# Binding a helix and loop on a HAD hydrolase-like protein

A tryptophan follows a pair of prolines on a loop of this target, a HAD hydrolase-like protein from a Chloroflexota bacterium. Beside it runs a helix bearing a phenylalanine among charged residues, and a 93-residue minibinder meets both with its β-strands. All structures and binding effects described here are predicted by computation, not measured.

Target sequence: MLCGMQLSAVFFTLDSIVVDDSAKPGASALLDALDARGVVSAVLTNNPSEPTRTLLETLELIPHALVGTDSERKPMPAPDLLFRACEVLDVPPWEVLLVDCSDAGRQTAASAGCLFAGMNTSGAFTIGGLEDVVGIVDGAGPSR

Starting binder: QNLENVEVSLHGLDADVELKVIEEDEDGNVTLEVTVKFKETGQEIVVIIDLEPGEEPVELTMYAFPEGDKVTVVVWAKTKKGSKKAKAEIEKQ

Structure prediction before any mutation:
């Protein structure tokens, strides 16, 4: 259980919210729900940020930050993209939940010291879909 | 300030870290000095964290990333009352 834990942010790998250039079910509603709760969001991608930004804009999925492998950033499973998102959003890594559907996302979260929600893979939380994320956020304690 | 119980976590960063209280004023405000010495280059940076009266650090989490000509070191201090952030930059060598 999440006793004593606080989440300030939910980060998504691109594949956790987009499939075949379309938003996964519940993606937009989840971003709205996070915003209503004062929980910031980021999308992390192992690709350059510009094509991903264009895709997200087309899908009307507006995270608070988007971080790609631009410049010198190492790709996941290295923690570098996650740390950059933490810097941009001014949140500590231990208050972040990373959502992904792969073992690489789990490794990224472990390397960064953040929580992991796995879609179809093991993690601190195993979820069936994006609709399960809000319950994890609501189960975490309020900010101290 | 009891610094012996502060956990220090380094992420993607190969460095020695020293913590030192360098000032405590009459009101109980504490200035914490965090010295980070990179093992590969020998470069050293100092990050200052200001703590309010009764605010005790529990854990420090540190990471560094390149940004142009510089490396940015970020320190997050988890305290009993919340969190504090500080950062510093050094030139890439």
């Amino acid at each position: 259980m999440l006793c004593g834990m606080q989440l300030s942010a939910v980060f998504f790998t691109l594949d956790s919210i987009v499939v075949d250039d379309s938003a996964k079910p519940g993606a937009s509603a989840l971003l709205d729900a996070l915003d209503a709760r004062g929980v910031v969001s980021a999308v992390l991608t192992n690709n350059p940020s510009e094509p991903t930004r264009t895709l997200l804009e087309t899908l009307e999925l507006i995270p608070h930050a988007l971080v790609g492998t631009d410049s010198e950033r190492k790709p996941m499973p290295a923690p570098d993209l996650l740390f950059r998102a933490c810097e941009v959003l001014d949140v500590p890594p231990w208050e972040v939940l990373l959502v992904d559907c792969s073992d690489a996302g789990r490794q990224t979260a472990a390397s960064a010291g953040c929580l992991f929600a796995g879609m179809n893979t093991s993690g601190a939380f195993t979820i069936g879909g994006l609709e399960d994320v809000v319950g994890i956020v609501d189960g975490a304690g309020p900010s101290r | 300030q009891n610094l012996e119980n502060v956990e220090v976590s380094l992420h993607g960063l190969d460095a020695d870290v020293e913590l030192k209280v360098i000032e405590e004023d009459e009101d109980g405000n504490v200035t914490l000095e965090v010295t980070v010495k990179f093992k590969e280059t020998g470069q050293e940076i100092v990050v200052i964290i200001d703590l309010e009266p009764g605010e005790e650090p529990v854990e420090l989490t540190m990471y560094a990333f390149p940004e142009g000509d510089k490396v940015t070191v970020v320190v997050w201090a988890k305290t009993k009352k919340g969190s504090k952030k500080a950062k510093a930059e050094i030139e890439k060598q």

Each mutant is made from, and compared with, the best binder so far, called the working design. All substitutions are in the binder.

## The sheet facing the helix

What does Tyr63His/Lys85Gly do, on the fifth and seventh strands? Predicted binding is far weaker. Tyr63 lay against the target's Phe83 and Pro93, while Lys85 formed salt bridges with its Glu87 and Asp90. The mutant has no reliable docked arrangement, and either the smaller ring or the missing charge could be responsible.

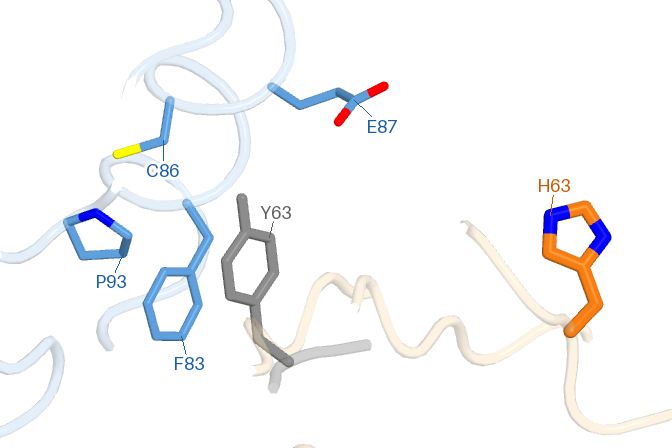
Tyr63His, overlaid on the earlier pose, near target Phe83, Glu87 and Pro93, with the old side chain gray, the new one orange and target residues blue. These views use one predicted model apiece and draw its polar contacts as dashes; the text goes by what most predictions agree on, which may be fewer bonds.

How does Phe65Tyr/Lys92Arg, pairing a strand position with a loop position, compare? It ranks about level and is not kept. Phe65 rested on the target's Arg84 and Glu87, whereas tyrosine keeps only Glu87. Arg92 turns a glancing contact with target Glu72 into a salt bridge, so gains and losses may cancel.

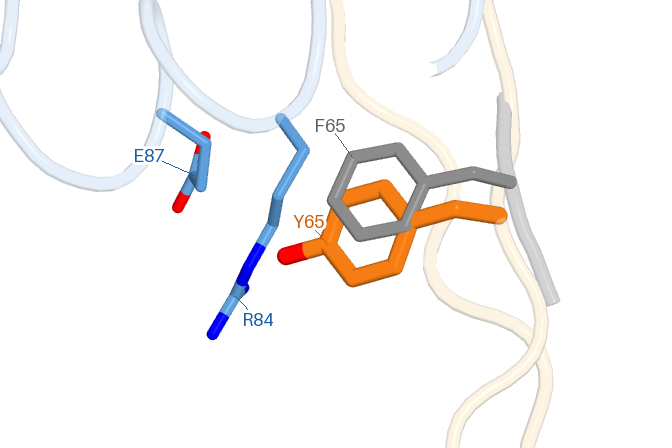
Phe65Tyr beside target Arg84 and Glu87.

Does Lys81Arg, in a binder loop, matter? It is predicted to be harmless but no help, so lysine stays. Lys81 only grazed the target's Arg144, and arginine finds no lasting partner.

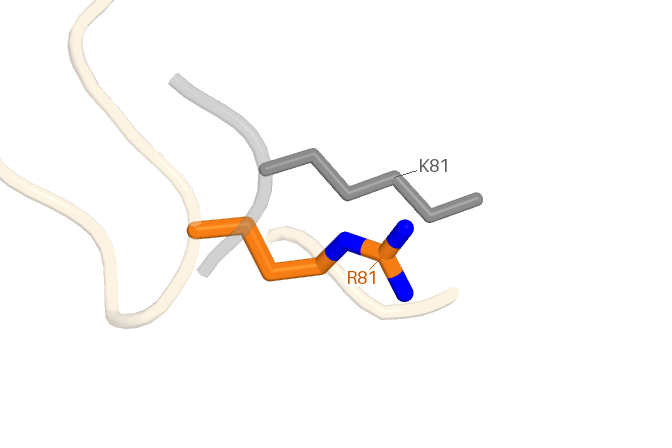
Lys81Arg, with no target residue near enough to draw.

What about Lys85Asn/Lys87Arg on the seventh strand? This mutant ranks lower. Both lysines paired with the target's Glu87, and Lys85 also reached its Asp90. Arginine preserves a positive charge while asparagine removes one, but with no dependable pose the two effects cannot be separated.

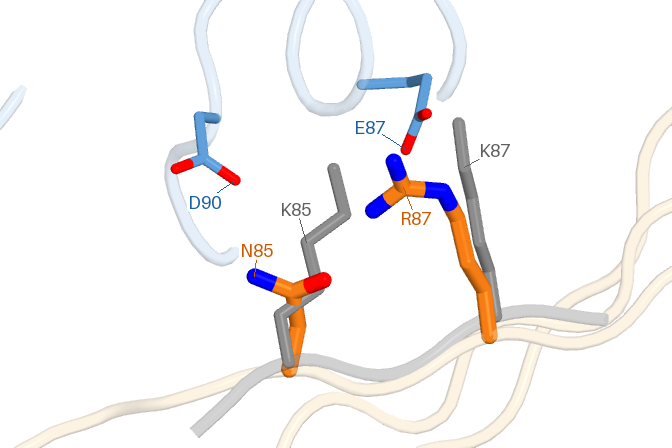
Lys85Asn/Lys87Arg, overlaid on the earlier pose, near target Glu87 and Asp90.

## Around the tryptophan loop

How does Leu10Gln/Glu59Gln fare, on the first and fifth strands? Predicted binding is stronger, and this becomes the working design. Position 10 has no steady target contact before or after. Gln59, however, settles against the target's Trp94, which glutamate did not; a neutral amide may be easier to place beside an aromatic ring.

Elsewhere, binder His11 trades a hydrogen bond to the backbone of target Ser111 for one to Asp80 and packs against Pro79, while binder Ser83 reaches target Pro92. Neither substitution can be credited alone.

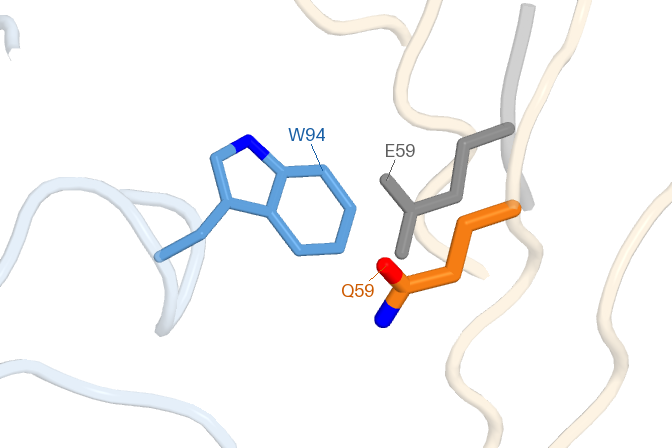
Glu59Gln beside target Trp94.

Can tyrosine stand in for tryptophan in Trp76Tyr, on the sixth strand? The swap is predicted to be very harmful. Trp76 spread across the target's loop from Asp90 to Trp94, and the mutant yields no trustworthy pose. A single ring probably cannot cover what the broad indole did.

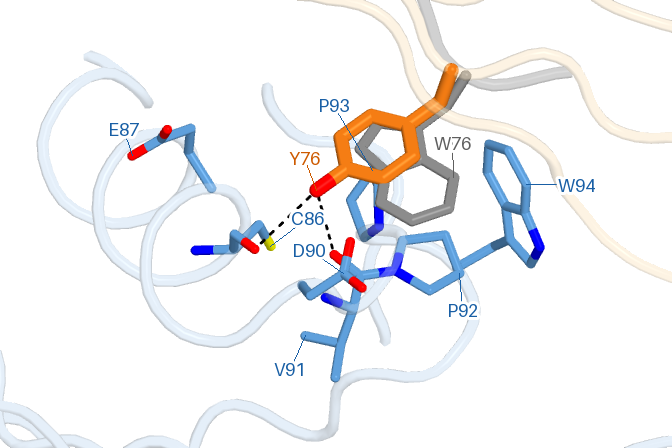
Trp76Tyr with target Cys86, Glu87 and the loop from Asp90 to Trp94.

What follows from Tyr63Ala/Pro66Gly, both on the fifth strand? It ranks far lower. Tyr63 packed against target Phe83 and Pro66 against target Glu72, and now no convincing complex forms. Removing a ring and loosening the backbone could both contribute.

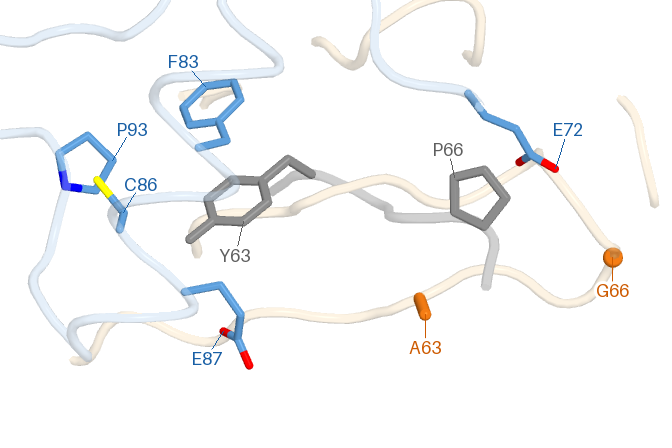
Tyr63Ala/Pro66Gly, overlaid on the earlier pose, near target Glu72, Phe83 and Pro93.

And if two phenylalanines arrive together, as Trp76Phe/Ser83Phe? Predicted binding is weaker. Phe76 still covers most of the target's loop, exchanging Asp90 for Cys86. The binder's new Phe83 touches target Pro92 and Trp94, but lacks the hydroxyl with which serine could hydrogen-bond to Trp94 and Glu95. Binder Lys85 also loses its salt bridge to target Glu87. Added hydrophobic surface apparently does not repay these losses.

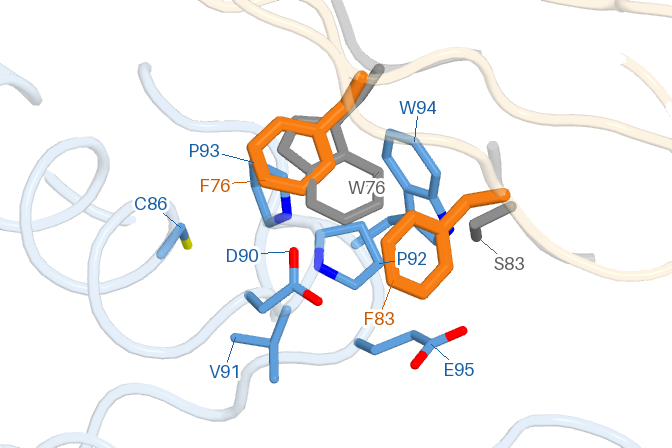
Trp76Phe/Ser83Phe with target Cys86, Pro92, Pro93, Trp94 and Glu95.

## Opposite the target's Phe83

Is arginine at home on the fifth strand, in Tyr63Arg? This mutant ranks far lower. Tyrosine's contact with target Phe83 gives way to an uncertain pose. As the only substitution, it suggests that a long, charged chain is a poor replacement for a flat ring here.

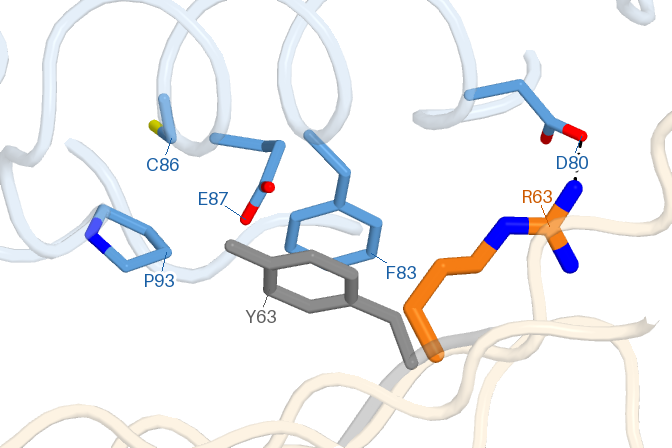
Tyr63Arg near target Asp80, Phe83, Glu87 and Pro93.

What does His11Lys do on the first strand? Predicted binding is much weaker. Histidine lay against the target's Pro79 and Phe83 and hydrogen-bonded to its Asp80. Lysine retains only Phe83, forming no salt bridge with the aspartate, and binder Ser83 loses some of its hold on the loop. A compact polar ring seems to fit better than a flexible charge.

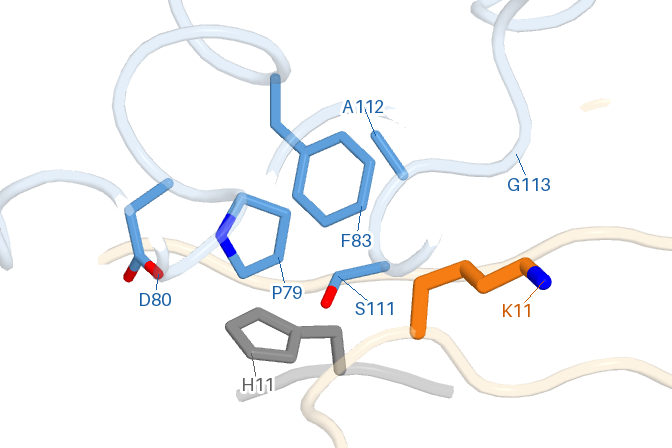
His11Lys near target Pro79, Asp80, Phe83 and Ser111.

Where does Tyr63Ala/Glu67Arg land? It ranks lower. Alanine still touches target Phe83, though with little surface to offer, and binder Trp76 picks up contact with that ring. Glu67 had a salt bridge to target Arg84, which the like-charged Arg67 cannot make. Either loss may matter.

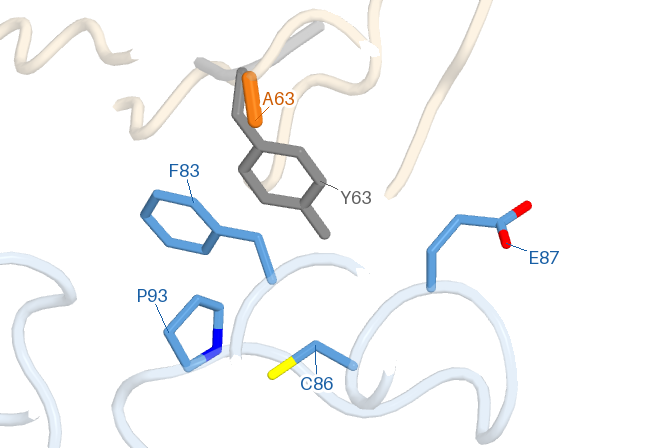
Tyr63Ala near target Phe83, Cys86, Glu87 and Pro93.

## The loop's edge and the strands behind it

What happens with Lys78Tyr/Ser83Asp, on the sixth and seventh strands? The pair is predicted to be very harmful. Lys78 lay along the target's Trp94, but tyrosine makes no stable contact. Aspartate replaces serine's hydrogen bonds with a negative charge close to target Glu95. That repulsion may help explain why the whole binder shifts.

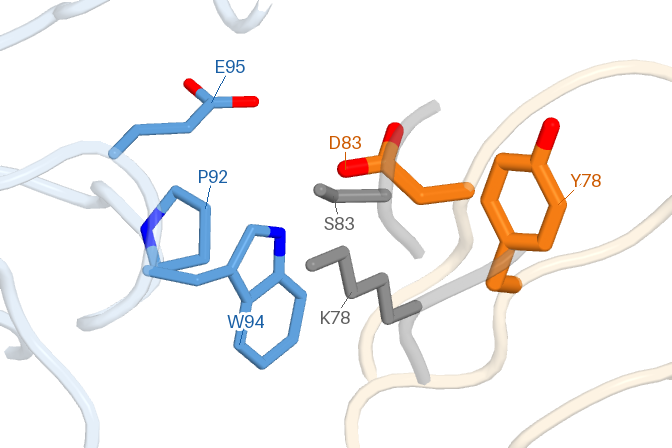
Lys78Tyr/Ser83Asp near target Pro92, Trp94 and Glu95.

Can one extra methyl group, Val34Ile on the third strand, make a difference? The mutant ranks higher and becomes the working design. Neither residue has steady contact with the target, and binder His11 actually lets go of target Pro79 and Asp80. The contacts do not explain the gain; better packing within the binder is one possibility.

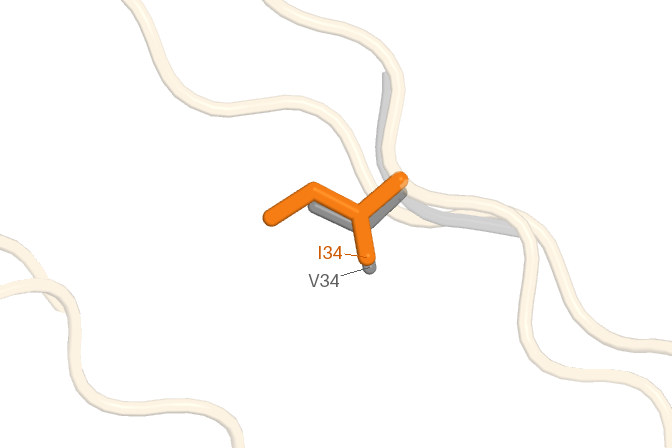
Val34Ile, with no target residue near enough to draw.

How about Trp76Asn/Lys78Val, both on the sixth strand? Predicted binding is far weaker, with no credible pose. Trp76 covered the target's loop and Lys78 flanked its Trp94. The shorter replacements probably leave much of that surface bare.

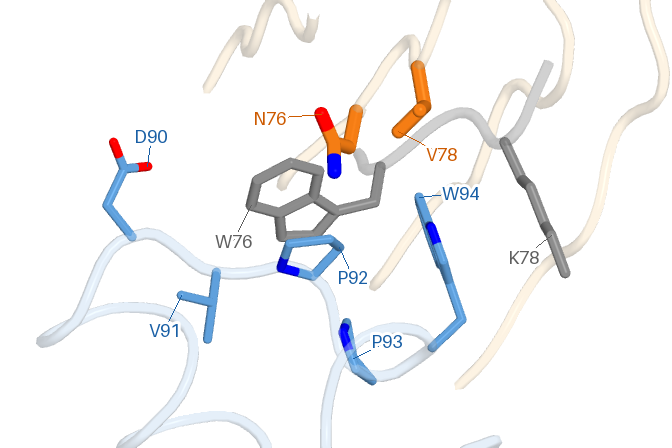
Trp76Asn/Lys78Val with the target loop from Asp90 to Trp94.

What comes of replacing two lysines, in Lys78Gln/Lys87Tyr? It ranks lower. Gln78 preserves the contact with target Trp94, although binder Gln59 loses its own. Tyr87 gives up lysine's salt bridge to target Glu87 and finds nothing in return, a plausible cost beside this acidic patch.

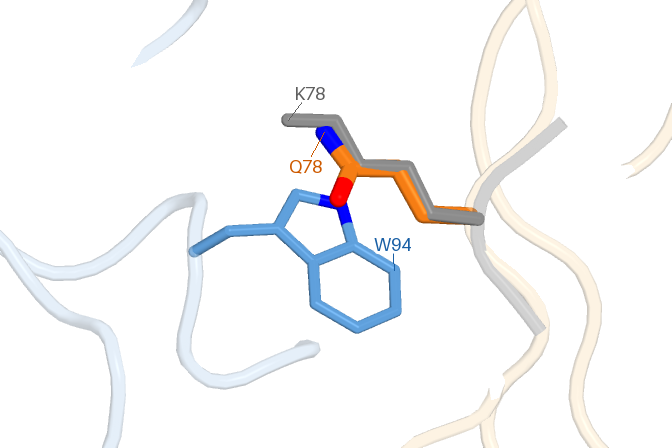
Lys78Gln beside target Trp94.

Which way does Ile34Val/Gln59Arg go? It is predicted to be harmful. Position 34 remains out of steady contact, while Arg59 leaves the target's Trp94 and merely brushes its Gly113. Since the mutant also undoes the helpful isoleucine, arginine cannot be blamed alone.

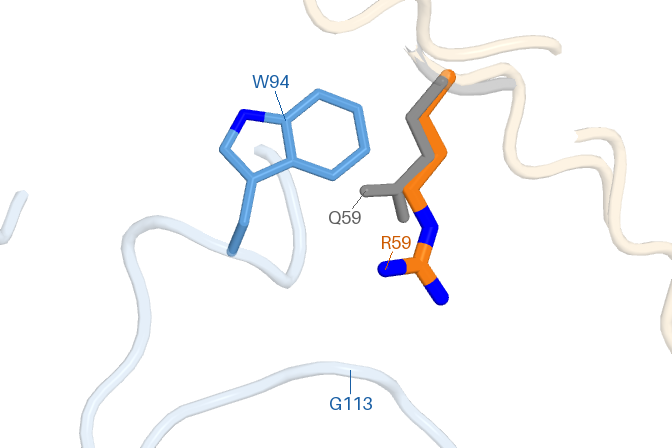
Gln59Arg near target Trp94 and Gly113.

## Around the target's Glu87

Does Lys85Met, similar in length but uncharged, suit the seventh strand? Predicted binding is weaker. The salt bridges to target Glu87 and Asp90 disappear, and the binder adopts a different pose, with methionine against target Phe83, Glu87 and Pro93. This single substitution suggests that lysine's charge helps position the sheet.

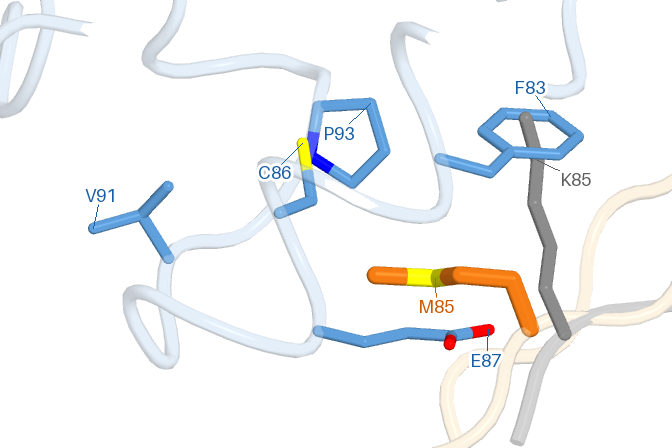
Lys85Met, with the old binder overlaid on the new pose, near target Phe83, Glu87 and Pro93.

What is the effect of Phe65Leu/Lys78Ile? The mutant ranks far lower. Leu65 keeps the target's Arg84 and Glu87 and adds its Phe83, and Ile78 still touches its Trp94. Yet binder Gln59, Thr61 and Ser83 each lose a packing contact. The branched side chains may disturb the fit of their neighbours.

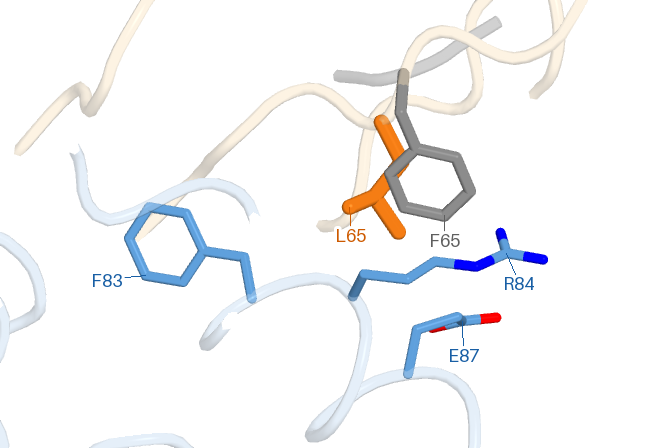
Phe65Leu near target Phe83, Arg84 and Glu87.

How does Phe65Tyr/Val74Ile do, on the fifth and sixth strands? It is predicted to be helpful and becomes the working design. Tyr65 retains packing against target Arg84 and Glu87 and adds a hydrogen bond to Glu87. Ile74 packs against that same glutamate, which valine scarcely reached.

Nearby, binder Trp76 gains target Phe83 while releasing Asp90 and Val91, and binder Lys85 gives up its bridge to Glu87. Tyr65 brought no gain in its earlier pairing, so it may depend on Ile74 or on the intervening substitutions.

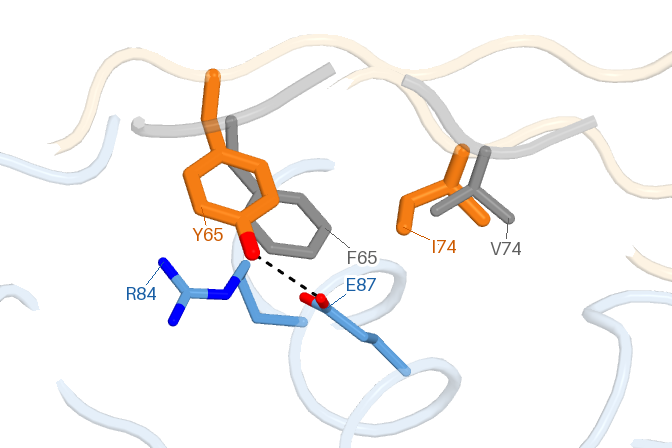
Phe65Tyr/Val74Ile beside target Arg84 and Glu87.

## The whole interface

That mutant is the best overall. It carries Leu10Gln/Val34Ile/Glu59Gln/Phe65Tyr/Val74Ile, ranks far above the starting binder, and has a confidently predicted interface.

Final binder: QNLENVEVSQHGLDADVELKVIEEDEDGNVTLEITVKFKETGQEIVVIIDLEPGEEPVQLTMYAYPEGDKVTVIVWAKTKKGSKKAKAEIEKQ

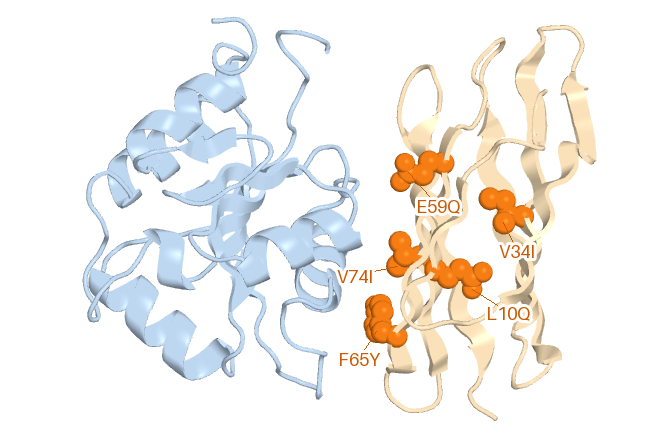
The final complex, with the target pale blue, the binder pale orange and side chains that differ from the start as orange spheres.

The predictions favor an aromatic centre on the binder: Trp76 spanning the target's Phe83, Cys86 and Pro92 to Trp94, with Tyr63 and His11 also against target Phe83. At the loop's edge, they favor binder Lys78 along target Trp94, and a small, neutral Ser83 hydrogen-bonding to target Trp94 and Glu95.

For the target's acidic patch, they favor positive binder residues, with Lys85 meeting Asp90 and Lys87 meeting Glu87, alongside Tyr65 and Ile74 packed on that glutamate. Ile34 is favored away from the interface, and Gln10 and Gln59 as a pair.

They disfavor smaller side chains at binder position 76, arginine at 63, lysine at 11 and loss of charge at 85. On evidence from paired substitutions, they also caution against shrinking binder Tyr63, placing an acid beside target Glu95, or putting a base opposite target Arg84.